Antibody Fv variants against the PDZ domain of human TIAM2

The starting design is an antibody Fv modelled on the PDZ domain of the human Rho guanine nucleotide exchange factor TIAM2.

Target: DVQLTKTGSVCDFGFAVTAQVDERQHLSRIFISDVLPDGLAYGEGLRKGNEIMTLNGEAVSDLDLKQMEALFSEKSVGLTLIARPPD

Starting design: VH: QVQLVQSGAEVRKPGASVTVSCKTSGYTFTYYLIVWVRQAPGQGLEWMGVIIPKNGKTYFAQKFKGRVTLTRDTSTSTVFMELSSLRSDDTAIYYCARPNLVVFGGFVPQSLDFWGQGTLVTVSS VL: DIVMTQSPLSLPVTPGEAASISCRSSQSLLDSDGLTKLDWYLQKPGQSPQLLIYLVSNRATGVPHRFSGSGSGTEFTLKISRVEAEDVGVYYCMQRRKGYTFGQGTKVEIK

Predicted complex (target, then binder):
């Protein structure tokens, strides 16, 4: 598992995600879709293809798209995530 | 019922500009990229560029840098593609398309699941 | 830039027979996430393109099981096990490891 705990803007951490949603717009799975090689997330071990299991202590299944949008829009957040390599 | 509805056919002379609109419905506009692809008569598909509607950031195929402008209006859920300095070989059907996954944090190429109906742009003297 | 090359460019078929379309990329489409970024699209006459196969072998929603994709690295194949009249059109492979690049297209028609 990969763990990232940082304070700052998510765009400053240097990663992007893709989210799978079901028919009701509920999140099902979130994957790291890009990681900048010289960014903070790469330095902490985050890699393209990792699946995010929790964000700030919450399971992905308990999050919605508005919460994800807010996280990526905020200028400064505390971020803790747990991610797992691909099968 | 995701829909991408494009503006109607256009005729232009060489040297002019044209704008094609792509009005979206059935989903949250700012969550998904919009990709532009064109097809000259009897030819294959050619990627032109992409816009991230949330912040307006754009990325272009090298061939089109400097001639294509992509903008959006979030209040109407509409994307606009402008092609300038038109030449006769710009005659083509122009498509907007939406990927099937939500992206946060940047542009990532994805499968293109929803397509507009296409807009014929004819450039003739 | 990644170049995508399809063969054949024209494929006349008899209904009920199998058809096979090849696609080759100038670079490996295997990405660092372990996924191979190759999709297939069909454009029926007078219609917009539609997604058929994503990530080499996954059928998009509503795509009949007679369509199958395979391949790895730089070489890929789309097969239609029993061609039907509604399958006519132009088939495109597309890479999405670095931007988007379509193959030239393979026109499938009934002979």
């Amino acid at each position: 598992d990969v763990q990232l705990t940082k304070t700052g803007s998510v765009c400053d951490f240097g990663f992007a995600v893709t989210a799978q949603v079901d028919e009701r717009q509920h999140l099902s799975r979130i994957f790291i879709s890009d990681v900048l090689p010289d960014g903070l997330a790469y330095g902490e071990g985050l890699r393209k293809g990792n699946e995010i299991m929790t964000l700030n202590g919450e399971a992905v299944s308990d999050l919605d798209l508005k919460q994800m949008e807010a996280l990526f829009s905020e200028k400064s957040v505390g971020l803790t995530l747990i991610a797992r390599p691909p099968d | 019922q995701v829909q991408l509805v494009q503006s109607g056919a256009e005729v232009r002379k060489p040297g002019a500009s044209v704008t094609v609109s792509c009005k979206t419905s059935g989903y949250t506009f700012t969550y998904y990229l919009i990709v532009w692809v064109r097809q000259a008569p009897g030819q294959g598909l050619e990627w032109m560029g992409v816009i991230i509607p949330k912040n307006g950031k754009t990325y272009f195929a090298q061939k089109f840098k400097g001639r294509v402008t992509l903008t959006r209006d979030t209040s109407t859920s509409t994307v606009f593609m402008e092609l300038s300095s038109l030449r006769s070989d710009d005659t083509a059907i122009y498509y907007c398309a939406r990927p099937n996954l939500v992206v946060f944090g940047g542009f990532v190429p994805q499968s293109l699941d929803f397509w507009g109906q296409g807009t014929l742009v004819t450039v003739s003297s | 830039d990644i170049v995508m090359t399809q063969s054949p460019l024209s494929l006349p078929v008899t209904p009920g027979e199998a058809a096979s379309i090849s696609c080759r990329s100038s670079q490996s489409l295997l990405d660092s996430d372990g996924l191979t970024k190759l999709d297939w699209y069909l454009q029926k006459p007078g219609q917009s393109p539609q997604l058929l196969i994503y990530l080499v072998s996954n059928r998009a929603t509503g795509v009949p099981h007679r369509f199958s994709g395979s391949g790895s690295g730089t070489e890929f194949t789309l097969k239609i096990s029993r061609v039907e009249a509604e399958d006519v059109g132009v088939y495109y492979c597309m890479q999405r490891r670095k931007g988007y690049t379509f193959g030239q297209g393979t026109k499938v028609e009934i002979k």

Residues are numbered sequentially along each chain, not by an antibody scheme. All structures and binding changes described here are computational predictions, not experimental observations.

CDR-H3 lies along a target strand, with VH Val102 and Phe104 forming backbone hydrogen bonds to target Ala19 and Val17. The Phe104 ring sits between that strand and a helix, against target Val17, Leu65, Met68, Glu69 and Phe72. VH Tyr31 hydrogen-bonds to Glu69 of this helix, and VH Lys54 forms a salt bridge with it. In CDR-L1, VL Asp31 pairs with target Lys48, which also has VL Asp33 and the like-charged VL Lys37 nearby.

Round 1. VH p.Tyr32His, in CDR-H1, scores below the starting design and is dropped. The tyrosine only grazes target Val21, and the histidine variant has no reliable pose. So light a contact does not explain the loss, though the larger ring may help support the binder's own loops.

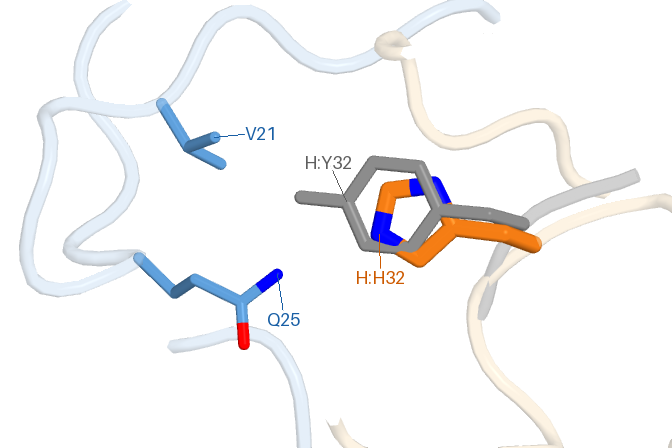
VH p.Tyr32His near target Val21 and Gln25, with the old side chain gray, the new one orange and target residues blue, as in all close-ups. Each close-up shows one of several predicted models, with close polar atoms joined by dashes; the text goes by what most predictions agree on, which may be fewer bonds.

Round 2. With VH p.Leu101Glu, in CDR-H3, predicted affinity increases greatly, and the variant becomes the current lead. Leucine packs against target Gln20, whereas glutamate lightly touches Thr18, Ala19 and Gln20. A carboxylate plausibly suits the polar threonine and glutamine better than a hydrocarbon does, but these faint contacts do not account for the size of the gain.

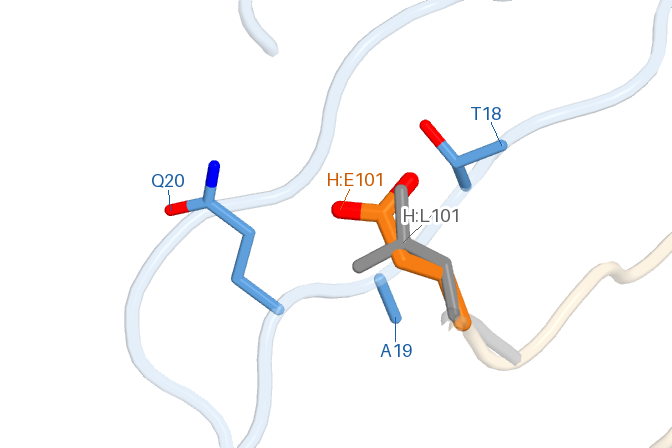
VH p.Leu101Glu with target Thr18, Ala19 and Gln20.

Round 3. VH p.Gly106Arg is computed to be unfavorable, so the current lead stands. Glycine barely reaches target Ala16, while arginine forms salt bridges with target Asp12 and Asp34 and rests on Phe15. The added contacts look complementary and leave the result unexplained. Exposed salt bridges often contribute little, and the CDR-H3 loop may need the backbone freedom of glycine.

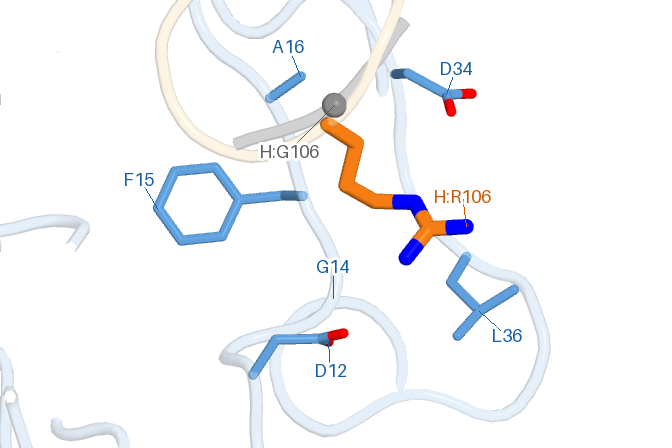
VH p.Gly106Arg with target Asp12, Gly14, Phe15, Ala16, Asp34 and Leu36.

Round 4. VH p.Phe104Ile scores far below the current lead and is discarded. Isoleucine keeps the backbone bond to target Val17 and the packing on Met68 and Glu69, but no longer packs on Val17, Leu65 or Phe72. VH Lys54 also loses its packing on Glu69. The smaller side chain apparently cannot span this largely hydrophobic pocket.

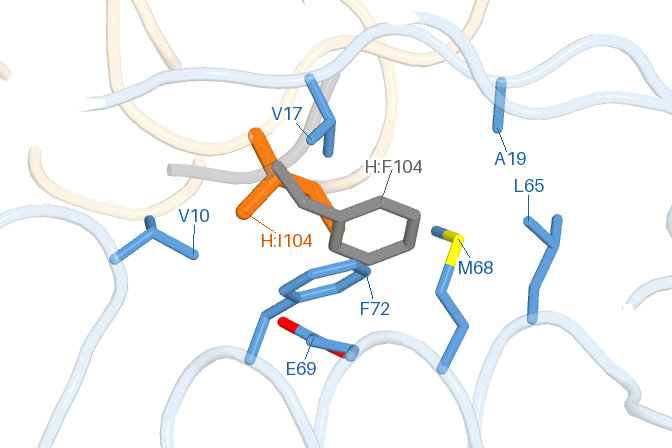
VH p.Phe104Ile among target Val10, Val17, Ala19, Leu65, Met68, Glu69 and Phe72.

Round 5. On introducing VH p.Val108Ile, the modelled interface deteriorates sharply, and the change is not kept. Valine in this CDR-H3 position rests on target Ser33 alone, and isoleucine extends to Ala16 and Asp34 as well. The extra methylene may crowd the loop or put hydrocarbon against a carboxylate that prefers water.

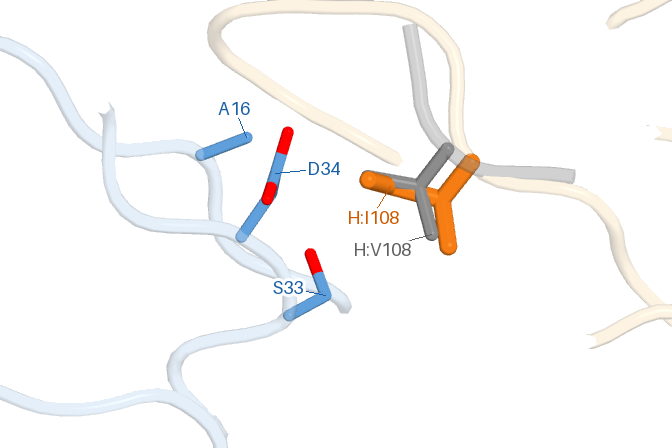
VH p.Val108Ile with target Ala16, Ser33 and Asp34.

Round 6. VH p.Phe104Thr is far inferior to the current lead by the score and is set aside. The variant cannot be placed on the target with confidence. Threonine is small and partly polar, so it probably replaces little of the ring's packing against target Val17, Leu65, Met68 and Phe72.

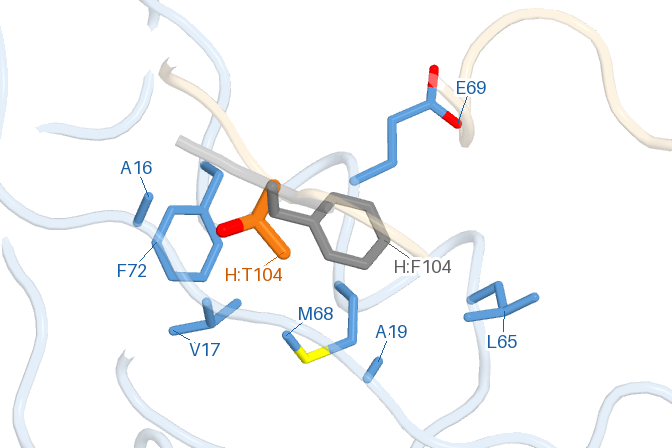
VH p.Phe104Thr, superimposed on the earlier design's pose, with target Ala16, Val17, Ala19, Leu65, Met68, Glu69 and Phe72.

Round 7. VH p.Gly105Pro/VH p.Val108Ile/VL p.Asp33Glu brings a large decrease in predicted affinity, and none of the three is retained. In the current lead, VH Gly105 skims target Phe15, Ala16 and Phe72, VH Val108 meets Ser33, and VL Asp33 lies against Lys48. The variant has no dependable pose. Ile108 is already strongly unfavorable alone in the model, so the other two changes cannot be judged, although proline could distort the backbone beside Phe104.

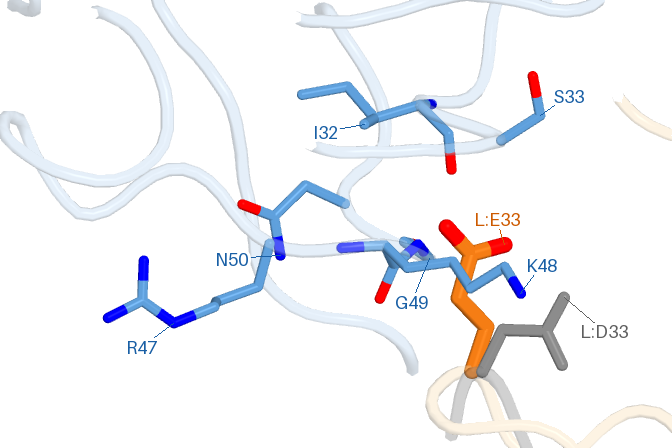
VL p.Asp33Glu, with the variant overlaid on the earlier design's pose, near target Ile32, Ser33, Arg47, Lys48, Gly49 and Asn50.

Round 8. The combination VH p.Lys54Arg/VH p.Glu101Ser/VL p.Asp33Gln is computed to be strongly unfavorable and is rejected. Its binding mode is uncertain. The changes alter the CDR-H2 salt-bridge partner of target Glu69, remove the glutamate gained in round 2 and neutralize an acid beside target Lys48. Any of these could contribute.

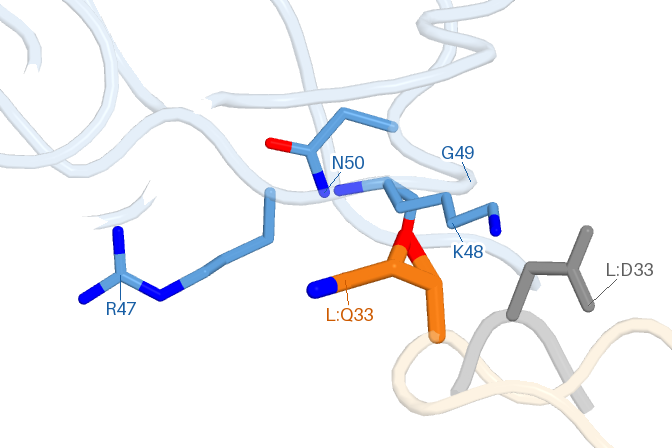
VL p.Asp33Gln near target Arg47, Lys48, Gly49 and Asn50.

Round 9. Predicted affinity decreases with VH p.Tyr32Lys, and tyrosine stays. In the current lead it brushes target Val21 and Gln25. Lysine brushes only Gln25, and the neighboring VH Tyr31 stops packing on target Glu69. Together with the histidine result, this suggests that Tyr32 helps position CDR-H1 despite making little contact itself.

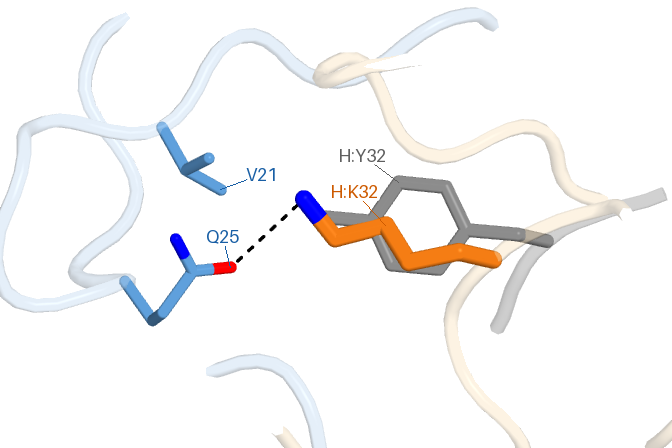
VH p.Tyr32Lys with target Val21 and Gln25.

Round 10. VH p.Phe104Leu scores well below the current lead, a large loss, and is not adopted. No trustworthy pose emerges in place of the one anchored by phenylalanine. Since leucine, isoleucine and threonine all fare much worse, the pocket between strand and helix seems to need the size and flat shape of the ring as well as hydrophobicity.

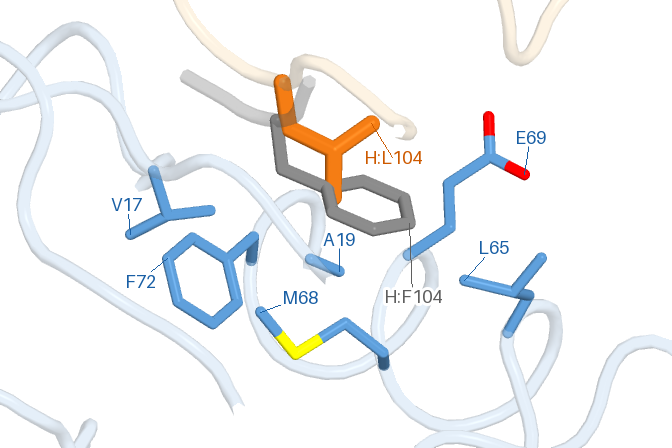
VH p.Phe104Leu among target Val17, Ala19, Leu65, Met68, Glu69 and Phe72.

Round 11. With VH p.Val102Trp/VH p.Val103Tyr/VL p.Asp33Asn, the modelled interface deteriorates greatly, leaving the current lead in place. VH Val102 ordinarily bonds to the backbone of target Ala19 and packs on Leu65, VH Val103 grazes Val17 and Thr18, and VL Asp33 contacts Lys48. The variant's position is unresolved. Two bulky rings might obstruct the backbone pairing, but their effect cannot be separated from the loss of the VL charge.

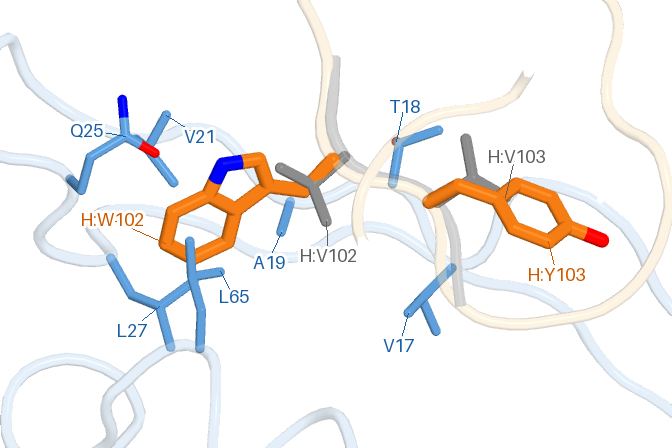
VH p.Val102Trp/p.Val103Tyr, superimposed on the earlier design's pose, with target Val17, Thr18, Ala19, Val21, Gln25, Leu27 and Leu65.

Round 12. VH p.Val108Ser is superior by the score and becomes the current lead, retaining Glu101. Serine still packs on target Ser33. Elsewhere, VH Glu101 gains a hydrogen bond to target Thr18, and both it and VH Val102 now pack on Ala19. Given the opposite result with isoleucine, a small polar residue here probably lets CDR-H3 settle more closely along the strand.

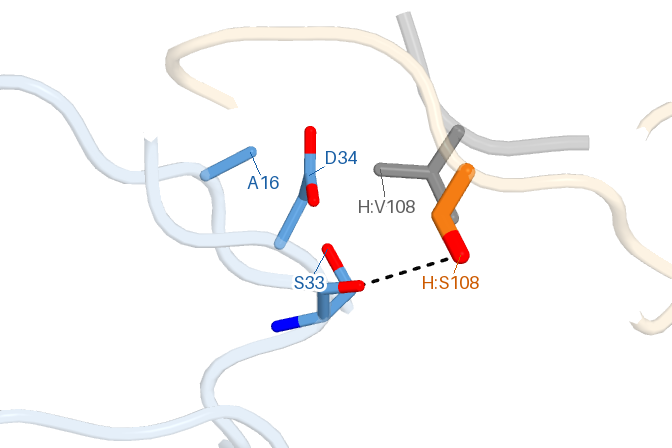
VH p.Val108Ser with target Ala16, Ser33 and Asp34.

Round 13. Adding VH p.Val103Pro increases predicted affinity, and the change is carried forward. Valine packs on target Thr18, while proline only skims Val17 and Thr18. VH Glu101 gains a hydrogen bond to target Gln20, but the new packing on Ala19 is lost, as is the bond from VH Tyr31 to Glu69. This mixed exchange does not clearly explain the gain. Proline may stiffen the loop between the two residues that pair with the target backbone.

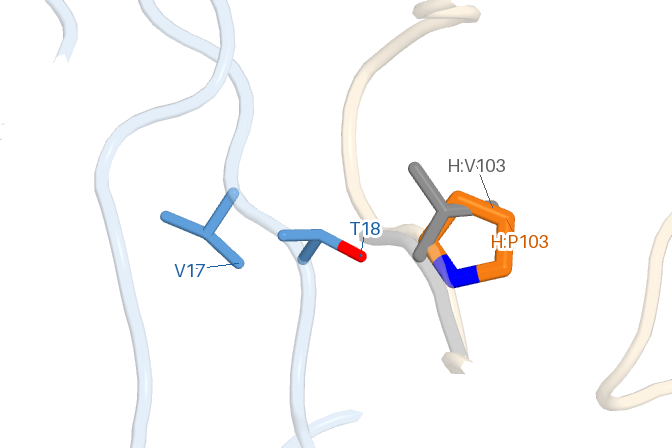
VH p.Val103Pro with target Val17 and Thr18.

Round 14. VH p.Gln110Glu, also in CDR-H3, scores about level with the current lead and is not taken up. Glutamine hardly touches target Thr18, whereas glutamate packs on it and hydrogen-bonds to it, and VH Phe104 adds packing on Ala19. However, VH Glu101 loses its bonds to Thr18 and Gln20, and VH Lys54 loses its salt bridge to Glu69. The gains and losses appear to cancel, perhaps because the two glutamates compete for Thr18.

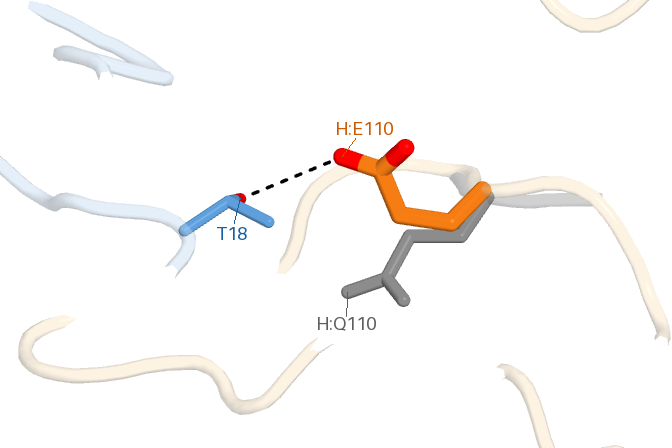
VH p.Gln110Glu beside target Thr18.

Round 15. With VH p.Thr30Arg/VH p.Gln110Glu/VL p.Ser32Gly, the modelled interface improves, and all three enter the current lead. VH Thr30 has no stable target contact, but arginine forms a salt bridge with Glu69 as the one from VH Lys54 is lost. VH Tyr31 gains hydrogen bonds to Glu69 and the backbone of target Lys66. VH Glu110 again engages Thr18, and Glu101 again loses its two bonds. VL Gly32, like serine, only grazes target Lys48. Because Glu110 alone is neutral, firmer contact with the helix through Arg30 is a plausible explanation, but neither Arg30 nor Gly32 is tested separately.

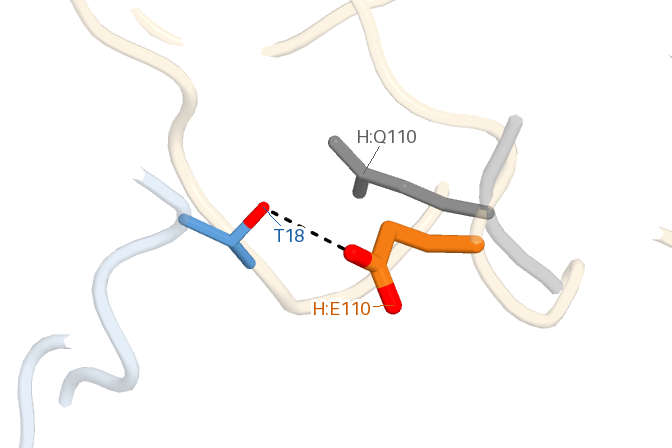
VH p.Gln110Glu, one of the three changes in this round, beside target Thr18.

The best design overall carries VH p.Thr30Arg/p.Leu101Glu/p.Val103Pro/p.Val108Ser/p.Gln110Glu and VL p.Ser32Gly. It scores far above the starting design, and its interface is predicted with confidence.

Final design: VH: QVQLVQSGAEVRKPGASVTVSCKTSGYTFRYYLIVWVRQAPGQGLEWMGVIIPKNGKTYFAQKFKGRVTLTRDTSTSTVFMELSSLRSDDTAIYYCARPNEVPFGGFSPESLDFWGQGTLVTVSS VL: DIVMTQSPLSLPVTPGEAASISCRSSQSLLDGDGLTKLDWYLQKPGQSPQLLIYLVSNRATGVPHRFSGSGSGTEFTLKISRVEAEDVGVYYCMQRRKGYTFGQGTKVEIK

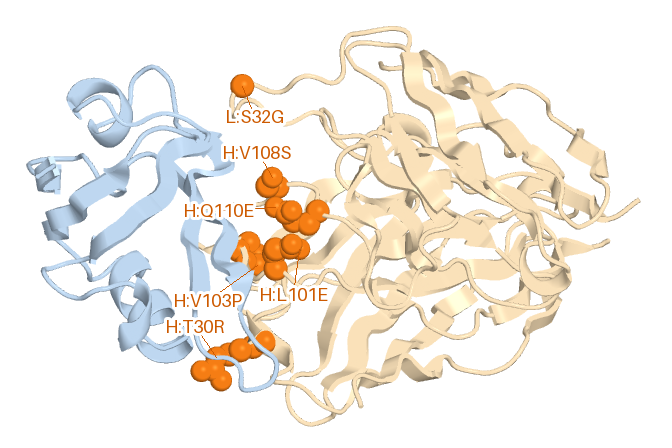
The final complex, with the target pale blue, the binder pale orange and side chains that differ from the start shown as orange spheres.

The predictions favor a binder that pairs its backbone with target Val17 and Ala19 through VH Val102 and Phe104, and fills the pocket beside Leu65, Met68 and Phe72 with the phenylalanine ring. Around this anchor they favor glutamate at VH 101 facing the polar strand, proline at VH 103 and a small polar residue at VH 108. Glutamate at VH 110 is tolerated.

Target Glu69 is served by VH Tyr31 and a basic partner, Arg30 in the final design. Target Lys48 keeps VL Asp31 and Asp33 as acidic neighbors, although neither is changed in isolation. The predictions disfavor smaller, nonaromatic residues at VH 104, added bulk at VH 108, arginine at VH 106, and histidine or lysine in place of VH Tyr32, even where such changes add contacts.